# Fitting an antibody Fv to a Rieske domain

How can one binding surface satisfy charged side chains, polar rings and bare backbone at once? That was the problem posed by a Rieske domain-containing protein from Nitrososphaerota. The site mixed loops bearing histidine and tryptophan with strands bearing lysine, glutamate and glycine. Burying such a surface strips water from polar groups, which then need new partners.

Target sequence: MKTSLKENDVKEGKLVKVGIDKKSIVLTRVTGKLYAMDSVCSHKGGPLEQGKLEGYNLICPWHGGHFDIRNAKASPSTHWVTDLHSYPVSVDSADGKISVDTG

Starting Fv: VH: EVQLVESGGGLVQPGGSLRLSCAASGYTFDYDIIHWVRQAPGKGLEWIGGILMDDGRTIFSPKFKGRFTISADTSKNTAYLQMNSLRAEDTAVYYCARDRGWKGFDYWGQGTLVTVSS VL: DIQMTQSPSSLSASVGDRVTITCRASSSDIYNTVHWYQQKPGKAPKLLIYSASTLQSGVPSRFSGSRSGTDFTLTISSLQPEDFATYYCQQYYSGYTFGQGTKVEIK

Folding the sequences together gives this model.
């Protein structure tokens, strides 16, 4: 599903929230590659787009749950969070806009 | 103003029990983790564990898992450290500290001394 | 949990010296999940630096933190009399373990 964002709107290490297909999704770029996952923390609904990205480690701003941005897997070290969903990301060749495959 | 105040320290005999309290005030009681950290005389800091103040889930250092328990009373914004079967090596100053995600333990209590001695 | 091996255990320095303290993580990839604390005798620790390199509000700019691989470094660019204290690193990637501390003393 196409977002309103162009490829360069998502900067290296910056977290950008988008709404797609009734899902709230966070987008980012790590070492040049785009990633997408759910933006709502699995514990208490914390806003992951306001979190801290350290490499691939996304940390929730509330209780500090850790997620791997590449696959949305929760860290067993922060056992109060559970796995979220990650989504394939592509760039439309016609207009340069980011598309997220929500299935 | 954010404040953390520990209480409940004192002298206890080996084999005894003690419950420490950490009363938190001066901020919105929402998404904090309150941690317990101890420091034996002349020694370094040792992380014990923490509690998610809004739902009571805990995390422990493997050394202390099962030895101590951590609980909270959210109506009083207070965390507790229950210590049982105390030994001389448990003698330390016990601190509580606030953790909000990745921003470090930004507020600490003054510490409360626990002495385990015959 | 990840262990943090802190070095040196102690050092002596003069006012004005550049001081460097290192923590080495036992795991090869903990990203920037390290904090630094200062502690003076009889006082609670004070947060200096969080996320490896971000200076806590109110902390003088002579303090800085950096990372190279598994090595995390706290630097005091020009040591001041009030900087004689014990310094601790802490990882928060898996658990919240501290290094053993570095005592900085007057030469």
């Amino acid at each position: 599903m196409k977002t309103s964002l162009k490829e360069n709107d998502v900067k290296e290490g910056k977290l950008v929230k988008v709404g797609i297909d009734k899902k709230s999704i966070v987008l980012t770029r790590v070492t040049g590659k785009l990633y997408a996952m759910d933006s709502v923390c699995s514990h208490k609904g914390g806003p992951l787009e306001q979190g801290k990205l350290e490499g691939y480690n996304l940390i929730c701003p509330w209780h500090g749950g850790h997620f791997d941005i590449r696959n949305a897997k929760a860290s067993p070290s922060t056992h109060w969070v559970t796995d979220l969903h990650s989504y394939p990301v592509s760039v439309d060749s016609a207009d340069g806009k980011i598309s997220v495959d929500t299935g | 103003e954010v404040q953390l105040v520990e209480s409940g320290g004192g002298l206890v005999q080996p084999g005894g029990s003690l419950r420490l309290s950490c009363a938190a005030s001066g901020y919105t009681f929402d998404y904090d983790i309150i941690h317990w950290v101890r420091q034996a005389p002349g020694k370094g800091l040792e992380w014990i564990g923490g509690i998610l103040m809004d739902d009571g889930r805990t995390i422990f250092s493997p050394k202390f898992k099962g030895r101590f328990t951590i609980s909270a009373d959210t109506s009083k914004n207070t965390a507790y450290l229950q210590m049982n079967s105390l030994r001389a090596e448990d003698t330390a100053v016990y601190y509580c500290a606030r953790d909000r995600g990745w921003k470090g333990f930004d507020y600490w209590g003054q510490g409360t001394l626990v002495t385990v001695s015959s | 949990d990840i262990q943090m091996t802190q070095s040196p255990s102690s050092l002596s320095a003069s006012v004005g010296d550049r001081v460097t303290i290192t923590c080495r993580a036992s795991s090869s990839d903990i990203y920037n999940t390290v904090h630094w604390y200062q502690q003076k005798p009889g006082k609670a620790p004070k947060l200096l630096i969080y996320s490896a390199s971000t200076l806590q509000s109110g902390v003088p700019s002579r303090f800085s933190g950096s990372r190279s691989g598994t090595d995390f470094t706290l630097t005091i660019s020009s040591l001041q009399p009030e900087d004689f204290a014990t310094y601790y690193c802490q990882q928060y990637y898996s658990g919240y373990t501290f290094g053993q501390g570095t005592k900085v003393e007057i030469k």

All structures were computer models, and all effects on binding were predicted from them rather than measured. Numbering runs sequentially along each chain, not by an antibody scheme. Binder residues carry the label VH or VL, and unlabelled residues belong to the target.

## Round 1: VH 31 and 55

Mutating Y to D at VH position 31 and D to F at VH position 55 was predicted to make the Fv bind far worse than the starting design, which remained the lead. VH Y31 had rested against W62 and H63, while VH D55 had hydrogen-bonded to H43 and touched K44. The variant could not be placed reliably on the target, so its contacts offered no explanation.

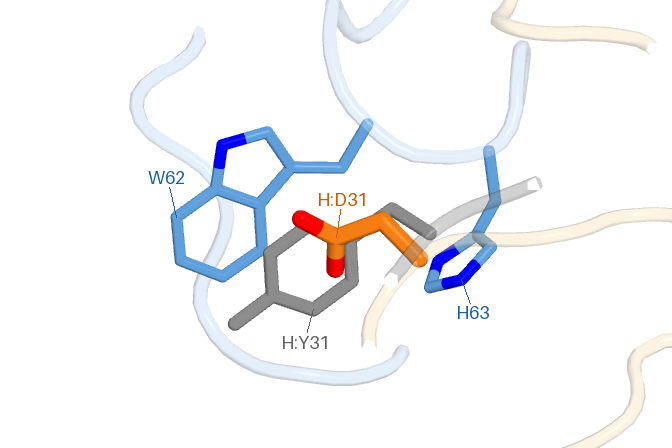
Y to D at VH 31 beside W62 and H63, with the old side chain gray, the new one orange and target residues blue. Throughout, dashed lines are the polar contacts of just the one model drawn; the text counts only contacts that most of the models share.

## Round 2: VL 31 and 93

Y to G at VL position 31, with Y to H at VL position 93, was computed to be strongly affinity-reducing. VL Y31 had covered E54, G55 and N57, whereas glycine only grazed E54. The backbone of VL H93 gained hydrogen bonds to H66 and S77, but VL S94 lost its bond to S77. The new bonds apparently did not offset the losses.

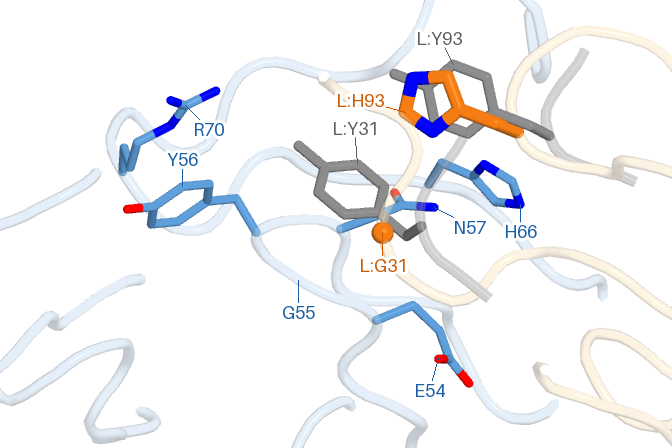
Y to G at VL 31 and Y to H at VL 93, with E54, G55, N57 and H66.

## Round 3: VL 32 and 92

With N to K at VL position 32 and Y to V at VL position 92, predicted binding strength shrank sharply. VL K32 gained packing and a backbone hydrogen bond with E54. Valine, however, could not replace the hydrogen bond from VL Y92 to that glutamate, and scarcely reached H66. Either mutation could have been responsible.

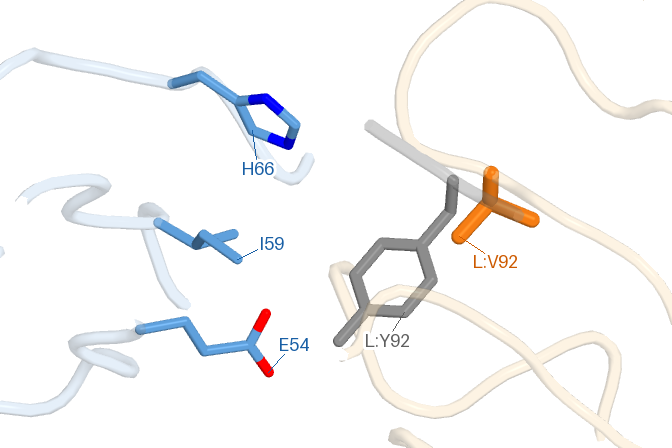
Y to V at VL 92, with E54, I59 and H66.

## Round 4: VH 52

L to M at VH position 52 was a predicted loss for binding. Methionine kept leucine's contacts with H63 and W80 and added H43. Around it, VH Y31 gained a backbone hydrogen bond to H63, but VH T58 lost one to H79, and VH I33 and VH D54 lost packing. The longer, more flexible side chain probably unsettled its neighbours.

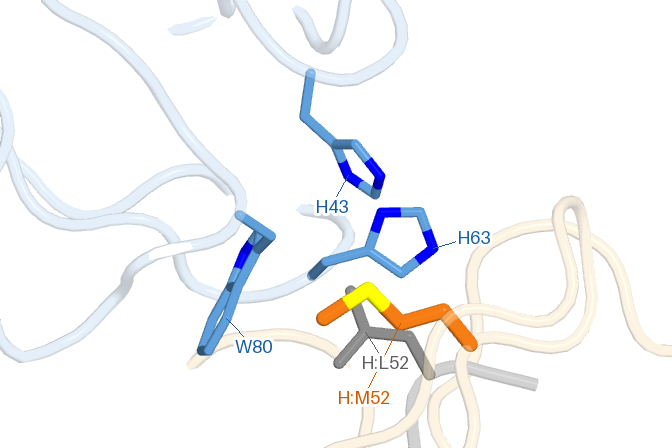
L to M at VH 52, among H43, H63 and W80.

## Round 5: VL 29 and 94

D to E at VL position 29 and S to Y at VL position 94 together made the Fv bind better in the model, and both entered the current lead. VL D29 had lacked a stable partner, but glutamate, one methylene longer, formed a salt bridge with R70. VL Y94 traded serine's hydrogen bond to S77 for packing against it. Elsewhere, VL contacts grew at Y56 and N57, while VH R57 lost its hydrogen bond to the W80 backbone. Neither mutation could be credited alone.

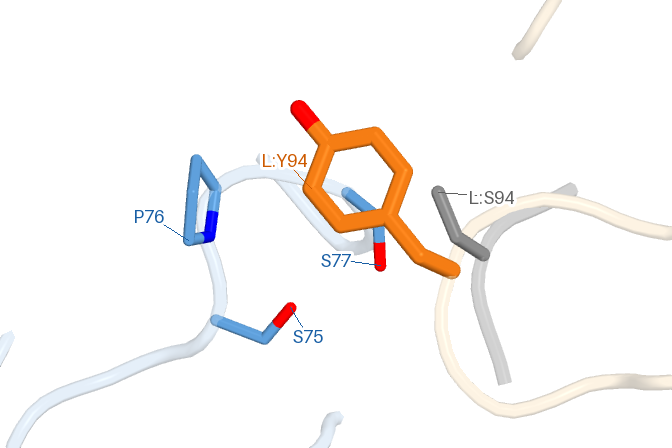
S to Y at VL 94, beside S75, P76 and S77.

## Round 6: VL 92

Y to I at VL position 92 was predicted to be strongly affinity-reducing. Like valine earlier, isoleucine gave up the hydrogen bond to E54 and merely brushed H66. The salt bridge from VL E29 to R70 also disappeared. This single mutation isolated the tyrosine's importance, which likely came from its reach and its ability to donate a hydrogen bond to a carboxylate.

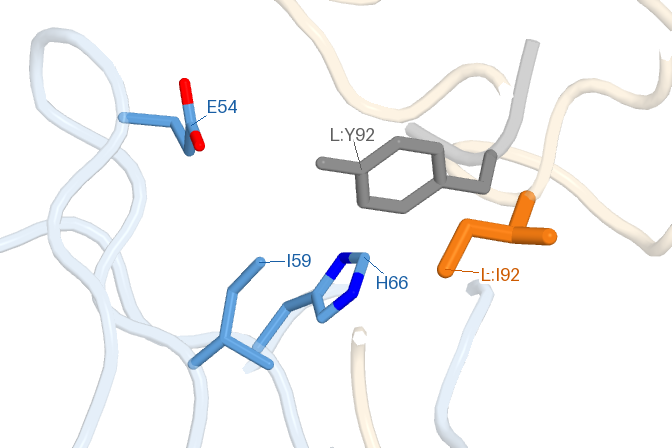
Y to I at VL 92, with E54, I59 and H66.

## Round 7: VH 55 and VL 94

For the variant with D to T at VH position 55 and Y to D at VL position 94, expected binding strength fell steeply. Threonine lost the hydrogen bond to H43 and hardly touched K44. VL D94 kept contact with S77 and added a hydrogen bond, but the salt bridge to R70 was lost. An acid may have suited VH 55, next to histidine and lysine, although it was never replaced alone.

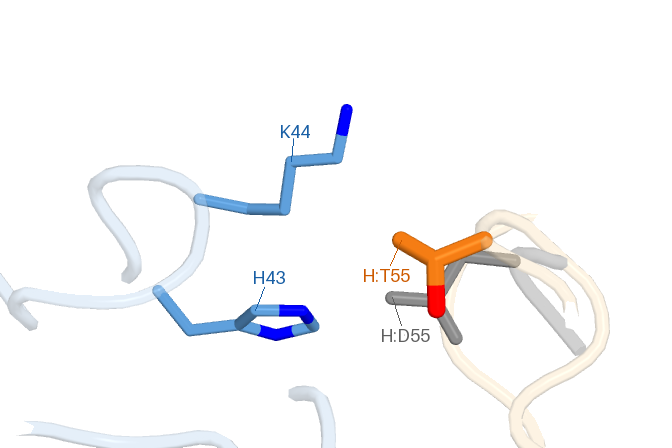
D to T at VH 55, beside H43 and K44.

## Round 8: VH 54 and VL 32

D to Q at VH position 54, with N to D at VL position 32, was a computed loss for binding. Glutamine retained aspartate's hydrogen bond to H63 but not its packing. VL D32 pressed against E54, which asparagine had only skimmed. That placed like charges together, so repulsion was as plausible a cause as the looser fit at H63.

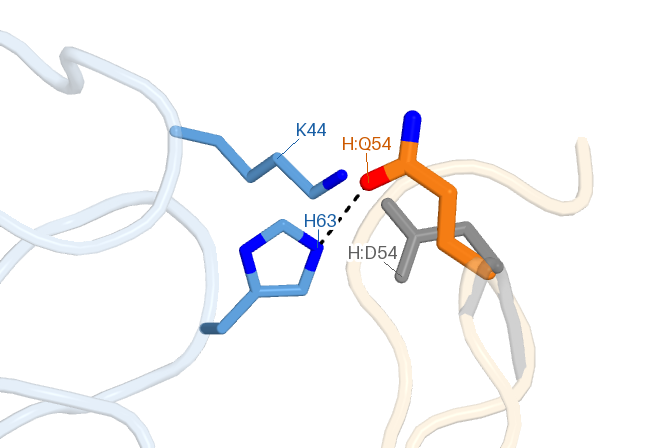
D to Q at VH 54, with K44 and H63.

## Round 9: VL 31 and 95

Y to F at VL position 31 and G to Y at VL position 95 were predicted to make the Fv bind better, and both were carried forward. Phenylalanine covered the same stretch as tyrosine, E54 through N57, without the hydroxyl. VL Y95 lay against S77, which glycine had scarcely reached. That added surface was the likelier source of the gain, though the pairing left this unproven.

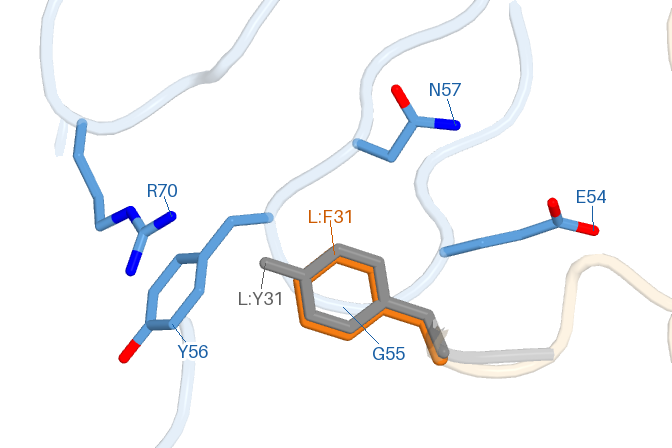
Y to F at VL 31, with E54, G55, Y56 and N57.

## Round 10: VH 101

G to P at VH position 101 was modelled as affinity-enhancing and joined the current lead. Glycine had made only glancing contact with G64, whereas proline packed against it. A target glycine leaves its backbone open to a compact ring. Proline may also have stiffened CDR-H3, lowering the entropic cost of binding.

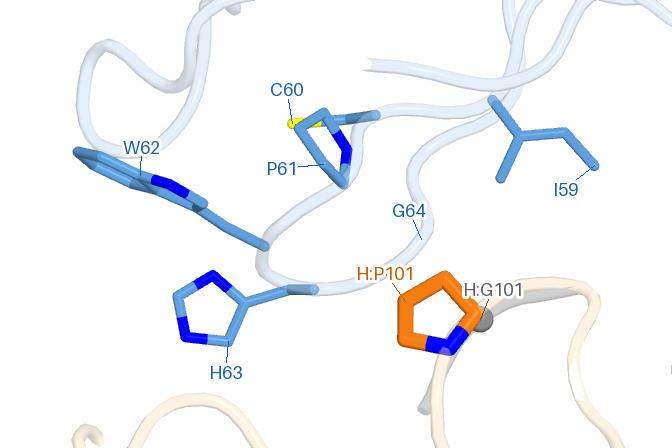
G to P at VH 101, near P61, W62, H63 and G64.

## Round 11: VL 31

With F to P at VL position 31, predicted binding strength persisted at about the same level, and the current lead kept phenylalanine. Proline held E54 but released G55, Y56 and N57, and the salt bridge from VL E29 to R70 vanished. The contacts did not explain this tolerance, but evidently neither the aromatic ring nor the salt bridge was indispensable here.

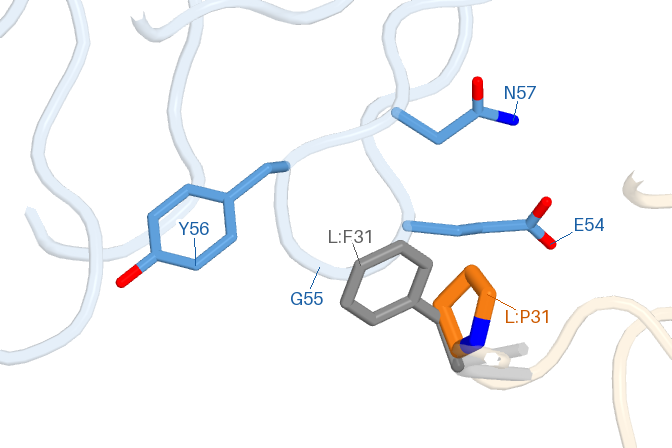
F to P at VL 31, with E54, G55, Y56 and N57.

## Round 12: VH 102 and VL 31

W to E at VH position 102, with F to I at VL position 31, was a large predicted loss for binding. Tryptophan had spanned G51, K52, I59 and P61. Glutamate kept only K52 and I59, and formed no salt bridge with the lysine. VL I31 retained just G55. Replacing a broad ring with a charge beside nonpolar I59 was probably costly, but the two effects were not separated.

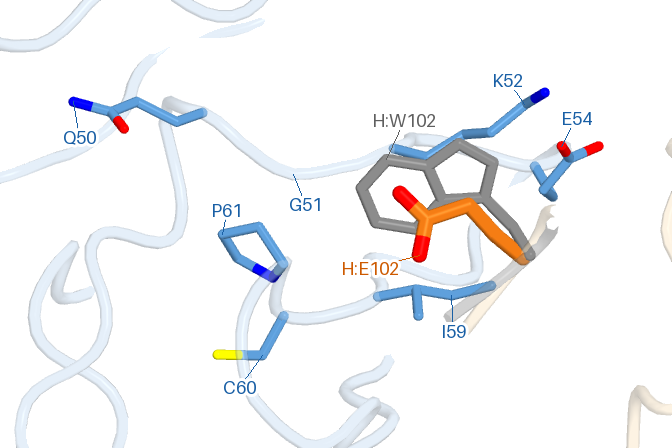
W to E at VH 102, with G51, K52, I59 and P61.

## Round 13: VL 94

Y to F at VL position 94 left the Fv binding about the same in the model, so tyrosine stayed. Both rings lay against P76 and S77. Aromatic faces pack well on proline, and the hydroxyl appeared to add little.

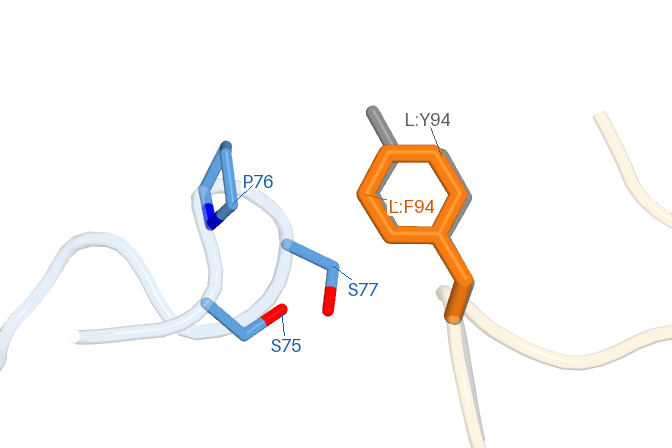
Y to F at VL 94, beside S75, P76 and S77.

## Round 14: VH 33 and VL 31

I to M at VH position 33, with F to I at VL position 31, was predicted to be affinity-reducing. Methionine exchanged a faint contact with H63 for packing on W80, while VL I31 again held only G55. Unlike the tolerated proline, isoleucine lost E54. That may have mattered, but the methionine could also have contributed.

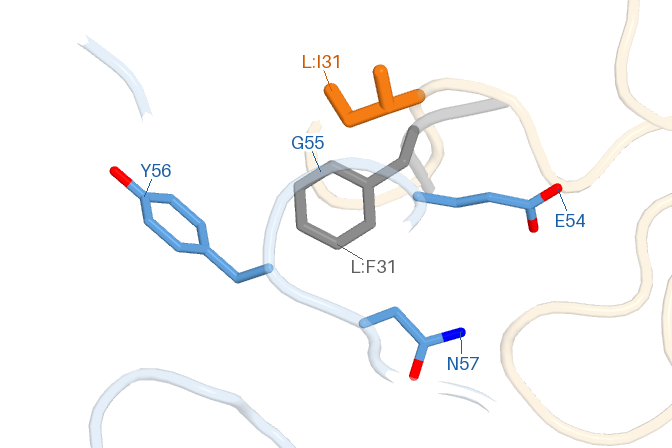
F to I at VL 31, with E54, G55, Y56 and N57.

## Round 15: VH 101 and VL 33

With P to Q at VH position 101 and T to Y at VL position 33, computed binding strength shrank greatly. VH P101 had sat against G64, and VL T33 against E54. Both replacements were larger and might have crowded the interface, but no dependable bound arrangement emerged to test that idea.

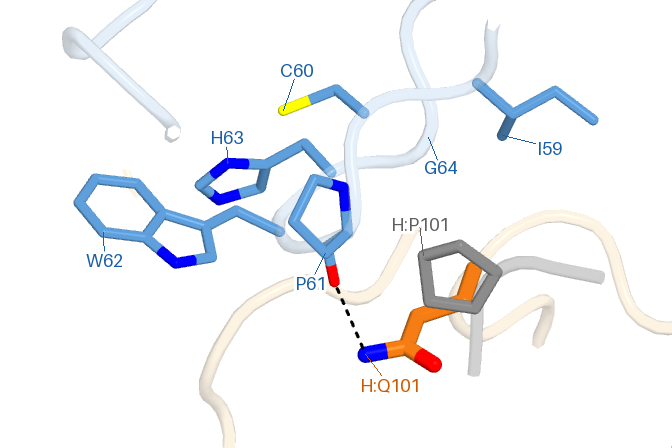
P to Q at VH 101, near P61, W62, H63 and G64.

## Round 16: VH 57 and VL 31

R to S at VH position 57, with F to Y at VL position 31, was predicted to be roughly binding-neutral, and neither was adopted. Serine gave up most of arginine's contact with W80, while tyrosine covered E54 through N57 just as phenylalanine had. Unless the effects cancelled, neither the arginine nor the choice of ring mattered much.

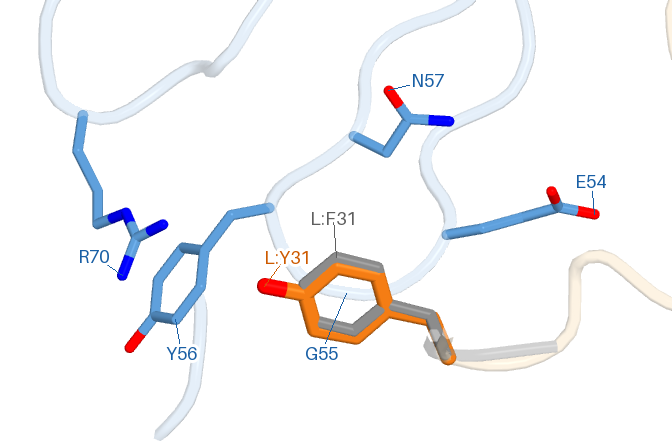
F to Y at VL 31, with E54, G55, Y56 and N57.

## What the predictions favor

The best design came from round 10 and carried VH P101 with VL E29, F31, Y94 and Y95. Its interface was modelled with confidence, and it was predicted to bind far better than the starting Fv.

Final Fv: VH: EVQLVESGGGLVQPGGSLRLSCAASGYTFDYDIIHWVRQAPGKGLEWIGGILMDDGRTIFSPKFKGRFTISADTSKNTAYLQMNSLRAEDTAVYYCARDRPWKGFDYWGQGTLVTVSS VL: DIQMTQSPSSLSASVGDRVTITCRASSSEIFNTVHWYQQKPGKAPKLLIYSASTLQSGVPSRFSGSRSGTDFTLTISSLQPEDFATYYCQQYYYYYTFGQGTKVEIK

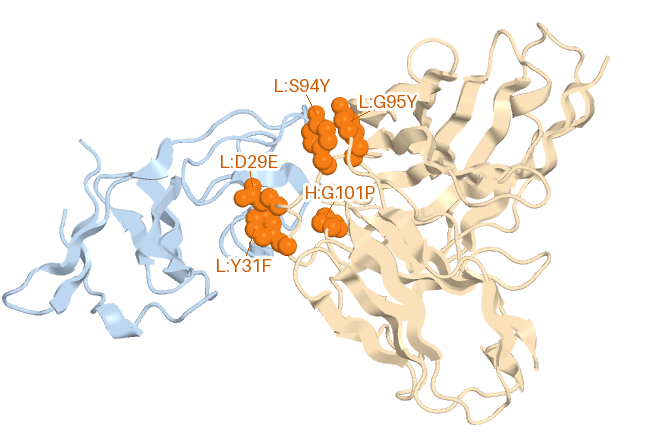
The final complex, with the target pale blue, the binder pale orange and side chains that differ from the start as orange spheres.

Single mutations gave the firmest lessons. The predictions favored tyrosine at VL 92 to hydrogen-bond with E54, proline at VH 101 against G64, and leucine over methionine at VH 52 against H63 and W80. Either tyrosine or phenylalanine served at VL 94, over P76 and S77.

Paired mutations gave more tentative support to tryptophan at VH 102 across I59 and P61, tyrosine at VL 95 on S77, and glutamate at VL 29 near R70. They also favored keeping VH Y31, D54 and D55 against the loops bearing H43, K44, W62 and H63. VL 31 accepted phenylalanine, tyrosine or proline, all of which packed on E54.

The predictions argued most directly against valine or isoleucine in place of VL Y92. With less certainty, they disfavored glycine or isoleucine at VL 31, an acid at VL 32 beside E54, a charge at VH 102, and added bulk at VH 101 and VL 33.